Student: The target is a DUF2147 domain-containing protein from Hyphomicrobiales: MPGSRWWLPWAAILAGLLVGLPTGPASAQTSSAQDILGVWAEDDGQLKFEVHEVDKTYEARIIHSARVMEADGRTFRADTLNPDPALRGRNLRGTVILSGLRWDQEGRYWEGGSLYDGSSGRTYSAYVSLVNGHRELRGYLGIPLLGQPIILRRAR

The starting minibinder is: EKEQLKIRPLGRENADGSEELLGFIYVYRDADGEIQRDYYTIAEAETNPEARAIYEILLRQLQ

All structures and binding effects here are computed estimates, untested by experiment.

The first step edits the binder from R to E at position 8 and R to A at 37. On strand 1, R8 touches target W10 and Y127 and salt-bridges E111. On strand 3, R37 meets target G107, Y109 and S129. True or false: these edits weaken binding.

Tutor: True, predicted binding is much weaker, and no reliable pose emerges. Glutamate may repel target E111, though either edit could be responsible. The start remains the template, the best design so far.

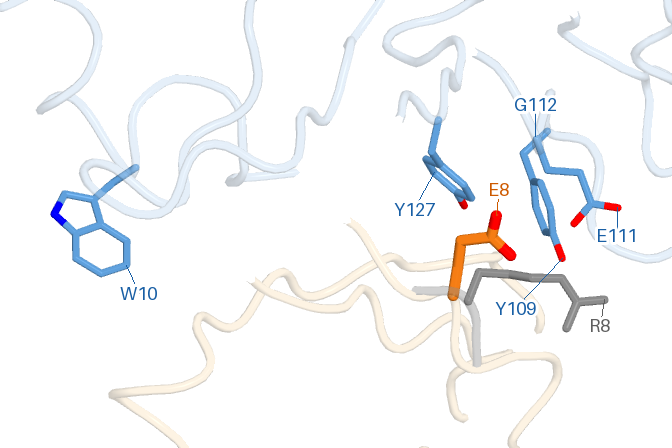
R to E at position 8 near target E111 and Y127, with the old side chain gray, the new one orange and target residues blue. In every panel, a dashed line is a polar contact in that particular model; some don't hold up in repeat predictions, and the text doesn't count them.

Student: Next come R to F at position 8 and E to S at 13. Loop residue E13 salt-bridges target R5 and pairs backbones with T123. Does this variant bind less well than the template?

Tutor: Yes, less well by prediction. F8 lies against target Y109, E111 and Y127, while S13 keeps the backbone bond. Neither forms a salt bridge. The bulky ring may suit this spot poorly, but the edits aren't separated.

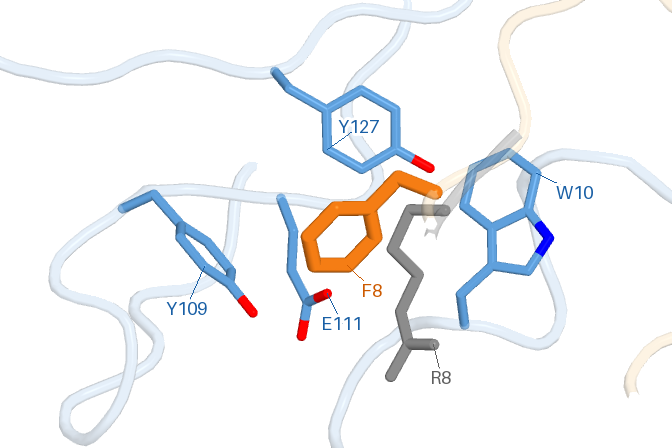
R to F at position 8, with target Y109, E111 and Y127.

Student: Binder R37 hydrogen-bonds to the backbone of target G107 and touches Y109 and S129. In what direction, if any, would R to Y at position 37 move binding?

Tutor: Upward, in the prediction, so this becomes the template. Y37 keeps those contacts, adds a hydrogen bond to target R108's backbone and reaches Y140. Its ring probably nestles among the target's tyrosines while presenting its hydroxyl to the backbone.

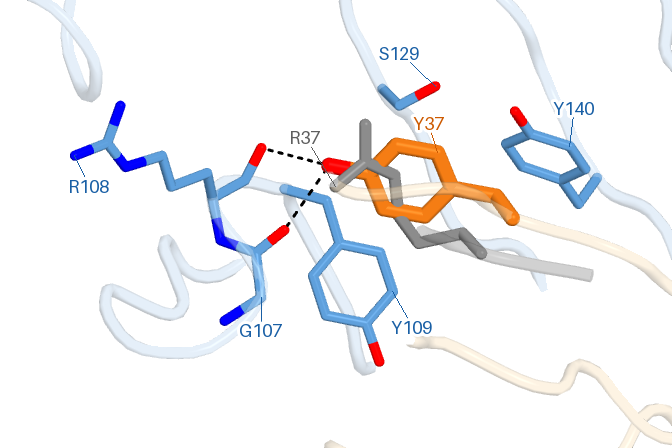
R to Y at position 37, with target G107, R108, Y109 and Y140.

Student: In the binder's loop, R12 rests against target Y124 and the similarly charged R122. Say whether R to N at position 12 raises binding.

Tutor: It doesn't; computed binding is flat, and the template stays. N12 hydrogen-bonds to target R122 and still touches Y124, so the neighboring positive charges apparently cost little.

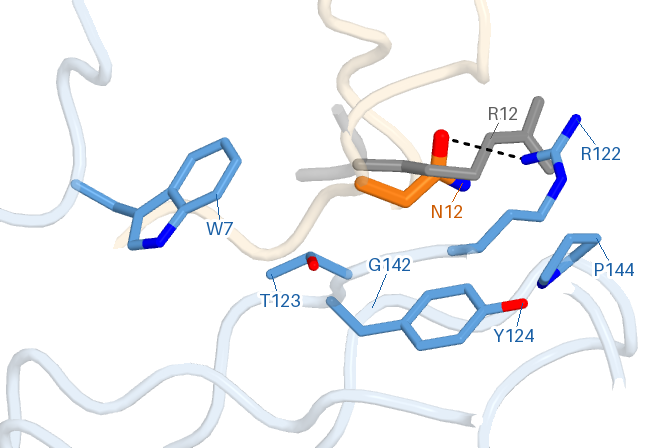
R to N at position 12, with target R122 and Y124.

Student: On strand 1, L5 grazes target E106. On strand 2, L22 grazes target G142 and V27 touches target Y109. Give me a call on L to K at position 5, L to S at 22 and V to Y at 27: keep, cut, or indifferent?

Tutor: Cut; predicted binding worsens sharply, with no dependable placement of the binder. Tyrosine might crowd target Y109, but there are no new contacts to judge by.

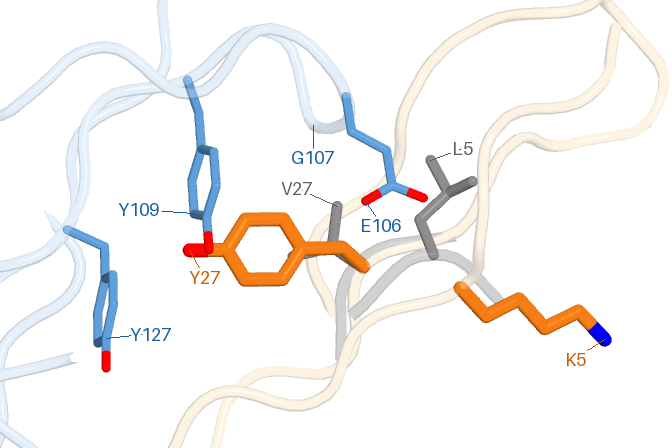
V to Y at position 27 and L to K at 5, laid onto the template's pose near target E106 and Y109.

Student: Binder R8 meets target E111 and Y127. Nearby L10 touches target Y127, L141 and G142, and I25, on strand 2, touches target Y127 and Y140. True or false: R to E at position 8, L to V at 10 and I to A at 25 weaken binding.

Tutor: True, it is expected to be far weaker, and the pose is uncertain. Smaller side chains may leave gaps around target Y127, and charge repulsion could add to the damage.

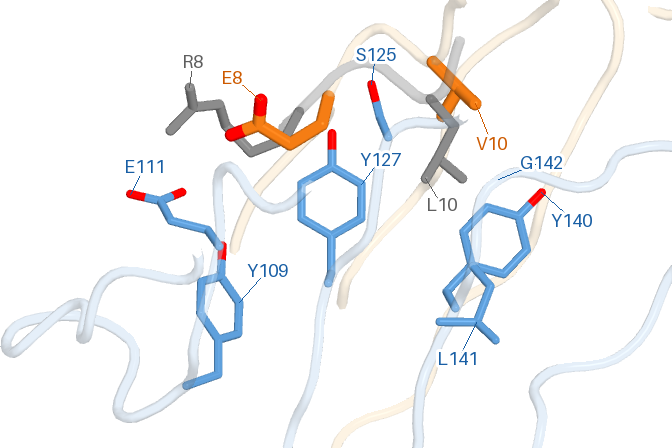
L to V at position 10 and R to E at 8, with target E111, Y127 and L141.

Student: Now take E to H at position 19, Y to F at 39 and L to F at 62. Loop residue E19 touches target W7, and L62, on helix 2, brushes target W6. On strand 3, Y39 meets target Y140 and G147 through P149, hydrogen-bonding to Q148's backbone. Does this variant bind less well?

Tutor: No, about as well in the model, so the template stands. H19 and F62 make no lasting contact. F39 loses the hydrogen bond and target P149, suggesting that the hydroxyl is dispensable.

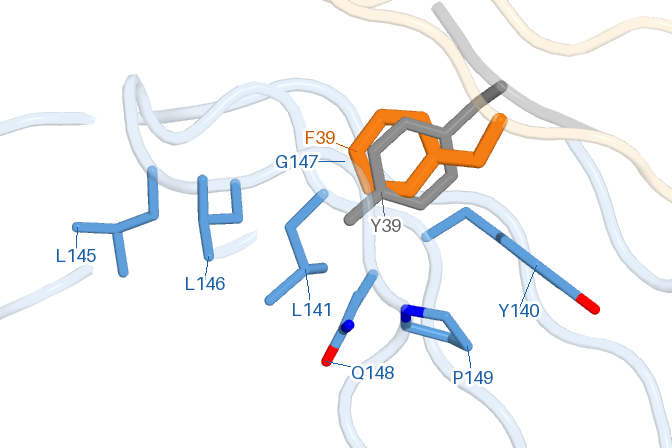
Y to F at position 39, with target Y140, G147, Q148 and P149.

Student: Loop residue G11 pairs backbones with target S125, V27 touches target Y109, and Y37 bonds to target G107 and R108. Which way, if any, would G to P at position 11, V to L at 27 and Y to A at 37 move binding?

Tutor: Steeply downward, by prediction, leaving no trustworthy pose. Proline lacks the amide hydrogen used in backbone pairing, and alanine removes the ring and hydroxyl. Either might contribute, as might leucine.

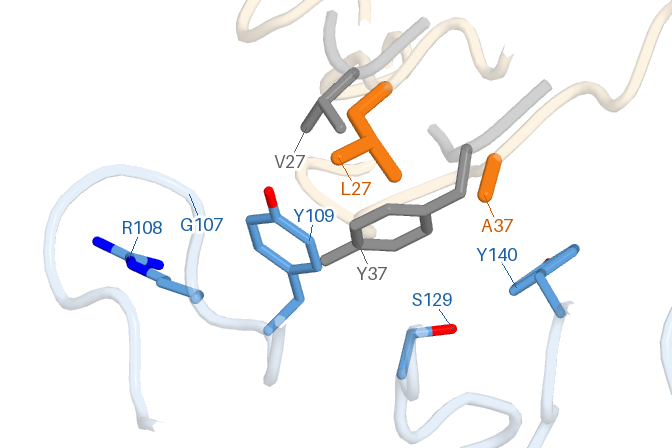
Y to A at position 37 and V to L at 27, with target G107, Y109 and Y140.

Student: Say whether R to E at position 8, Y to F at 37 and A to S at 43 raise binding. R8 pairs with target E111, Y37 bonds to the target's backbone, and A43, on helix 1, has no stable contact.

Tutor: They don't; they greatly lower predicted binding. E8 hydrogen-bonds to target Y109 but sits near negative E111. F37 keeps the ring contacts without the hydrogen bonds, and S43 stays uninvolved. Repulsion and the missing hydroxyl are both plausible causes.

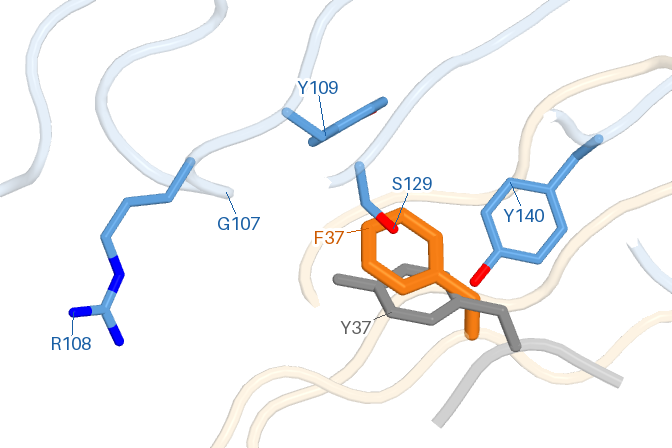
Y to F at position 37, with target G107, R108 and Y109.

Student: Keep, cut, or indifferent: G to A at position 11, which pairs with target S125, and Y to A at 37, which contacts target G107 through Y109, S129 and Y140?

Tutor: Cut; modeled binding is far worse. A11 keeps its backbone bonds, but A37 retains only target Y140. The binder shifts, and its L10 leaves target L141. Losing the tyrosine probably hurts, though the added methyl at 11 may too.

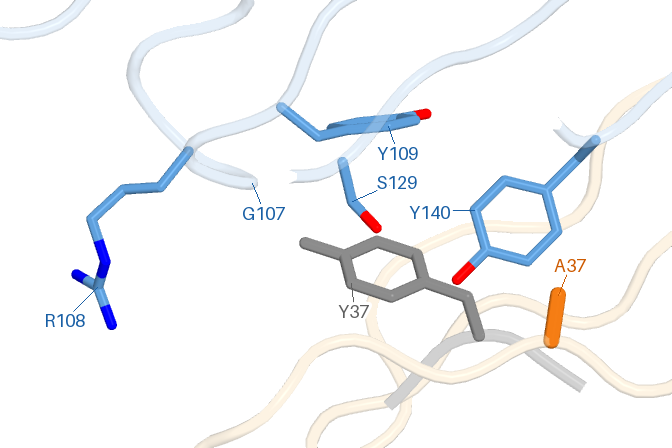
Y to A at position 37, with target Y109, S129 and Y140.

Student: In the binder's loop, R12 meets target R122 and Y124, while E19 and L21 touch target W7 and W6, respectively. True or false: R to K at position 12, E to Q at 19 and L to R at 21 weaken binding.

Tutor: False; predicted binding barely shifts, and the template is unchanged. The pose moves, with K12 still near target R122 and Y124. Q19 and R21 lose the tryptophans, so those contacts seem to matter little.

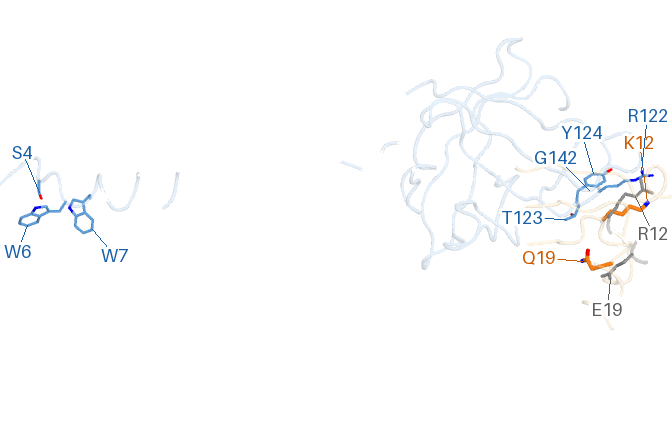
R to K at position 12 and E to Q at 19, with target W7, R122 and Y124.

Student: This step has K to P at position 6, R to F at 8 and E to S at 20. On strand 1, K6 and R8 salt-bridge target D104 and E111, respectively; loop residue E20 skims target W6. Does the variant bind less well than the template?

Tutor: Yes, far less well by prediction, with no convincing pose. Proline at 6 may distort the strand, and together the edits remove the positive charges facing this acidic patch.

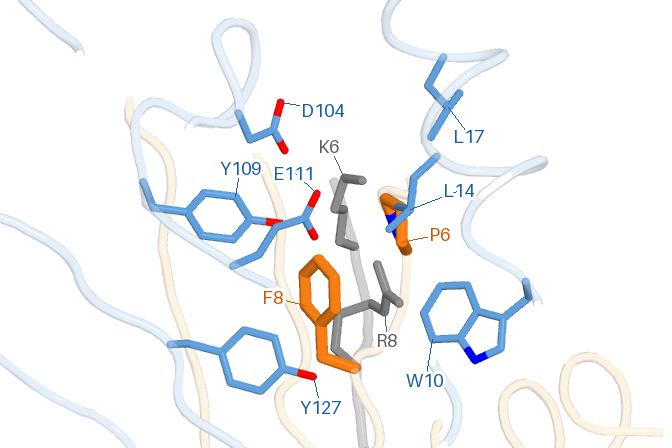
K to P at position 6 and R to F at 8, with target D104, E111 and Y127.

Student: Along strand 1, L5 grazes target E106, R8 pairs with target E111, and P9 touches target W6 while its backbone bonds to Y127. Where would L to F at position 5, R to H at 8 and P to V at 9 move binding?

Tutor: Far downward, in the model. The binder has no well-defined position, so contacts can't explain why. Perhaps P9 helps shape the strand, but its edit isn't isolated.

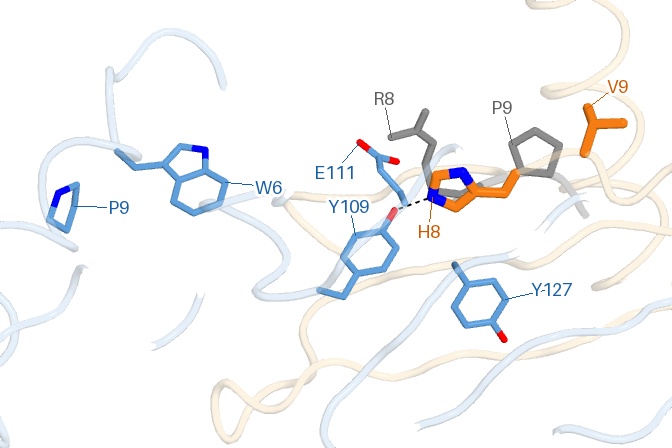
R to H at position 8 and P to V at 9, with target W6, E111 and Y127.

Student: Binder R8 salt-bridges target E111 and leans on Y127. Say whether R to P at position 8, alone, raises binding.

Tutor: It doesn't; computed binding is flat, so the template keeps arginine. P8 still touches target Y127, and the salt bridge appears dispensable. Earlier losses involving this position probably reflect the particular replacements or their accompanying edits.

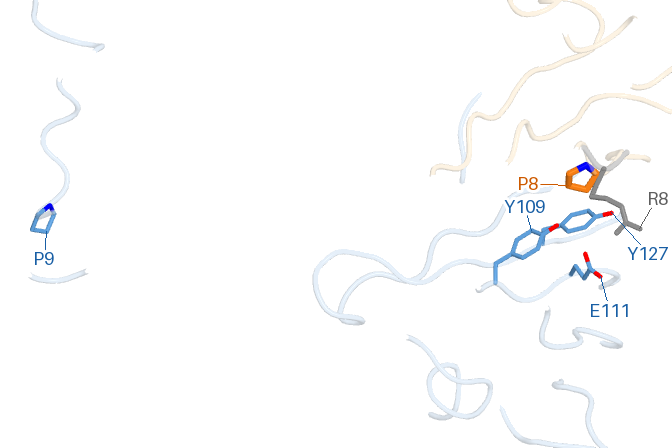
R to P at position 8, with target Y109, E111 and Y127.

Student: In the template, E13 touches target W7 and pairs backbones with T123; Y39 meets target Y140 and G147 through P149. What's your call on E to K at position 13 and Y to D at 39: keep, cut, or indifferent?

Tutor: Keep; predicted binding improves, and both edits enter the template. K13 retains the backbone bond and touches target W10, while D39 contacts only target Y140. Binder A15, L22 and L62 gain contacts with target G121, Y124 and W6, respectively. The loop may settle better, but neither edit can take the credit alone.

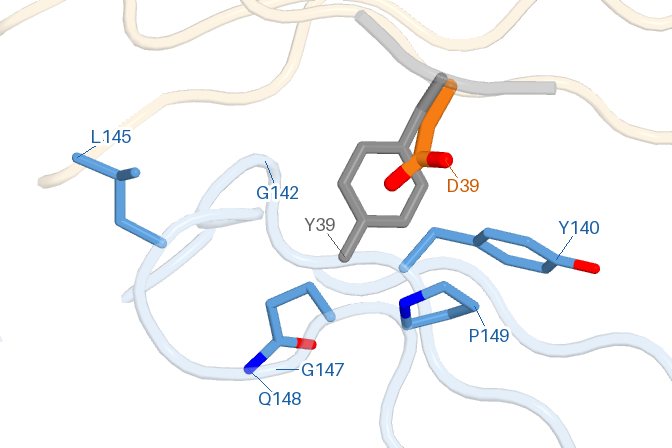
Y to D at position 39, with target Y140, G147 and Q148.

Student: Binder R12 touches target R122 and Y124, its loop neighbor N14 hydrogen-bonds to R122, and I25 meets target Y127 and Y140. True or false: R to P at position 12, N to E at 14 and I to L at 25 weaken binding.

Tutor: False, predicted binding is stronger, making this the template. P12 rests on target Y124, E14 only brushes target R122, and L25 adds target Y109. The pose shifts, and K13 gains hydrogen bonds to target G113 and S114. A stiffer loop, friendlier charges or leucine's fit could each contribute.

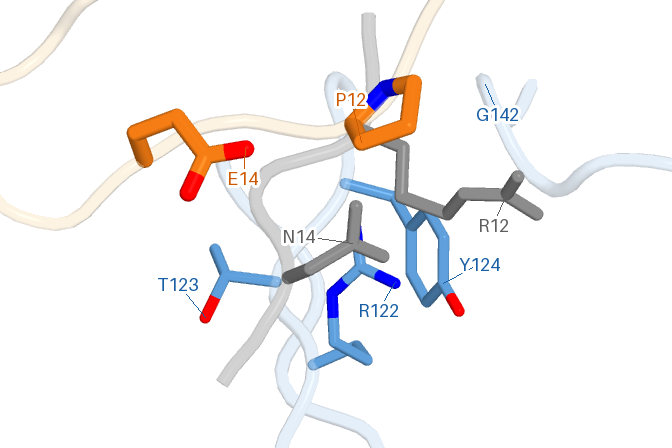
R to P at position 12 and N to E at 14, with target R122 and Y124.

Student: Which design is best overall?

Tutor: That one, predicted to bind far better than the start, with a confidently modeled interface. It carries P12, K13, E14, L25, Y37 and D39: EKEQLKIRPLGPKEADGSEELLGFLYVYRDADGEIQYDDYTIAEAETNPEARAIYEILLRQLQ

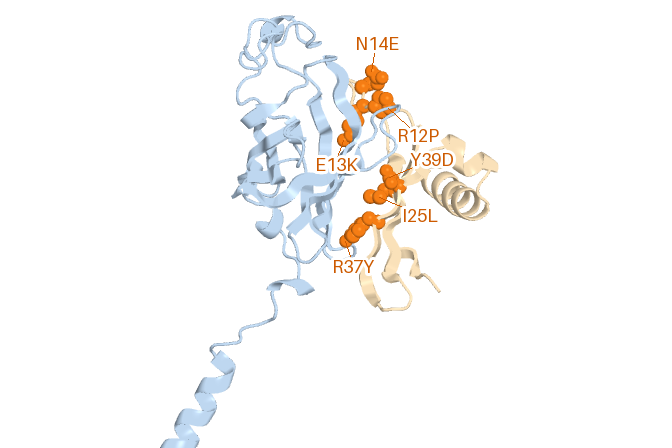
The final complex, with the target pale blue, the binder pale orange and side chains that differ from the start as orange spheres.

Student: What does this target want from a binder?

Tutor: The predictions most clearly favor tyrosine at binder position 37, offering a ring to target Y109 and Y140 and a hydroxyl to the nearby backbone. They also favor hydrophobic side chains at 10, 25 and 27 against the target's tyrosines, and backbone pairing from 11 and 13 to target S125 and T123. The best design has lysines at 6, facing target D104 and E106, and at 13, between P12 and E14. Support for these other positions comes from combined edits.

Position 39 needs no ring, and 8 tolerates arginine or proline. The predictions disfavor combinations that put glutamate at 8, put proline at 6 or 11, shrink 10 and 25, or remove the tyrosine at 37.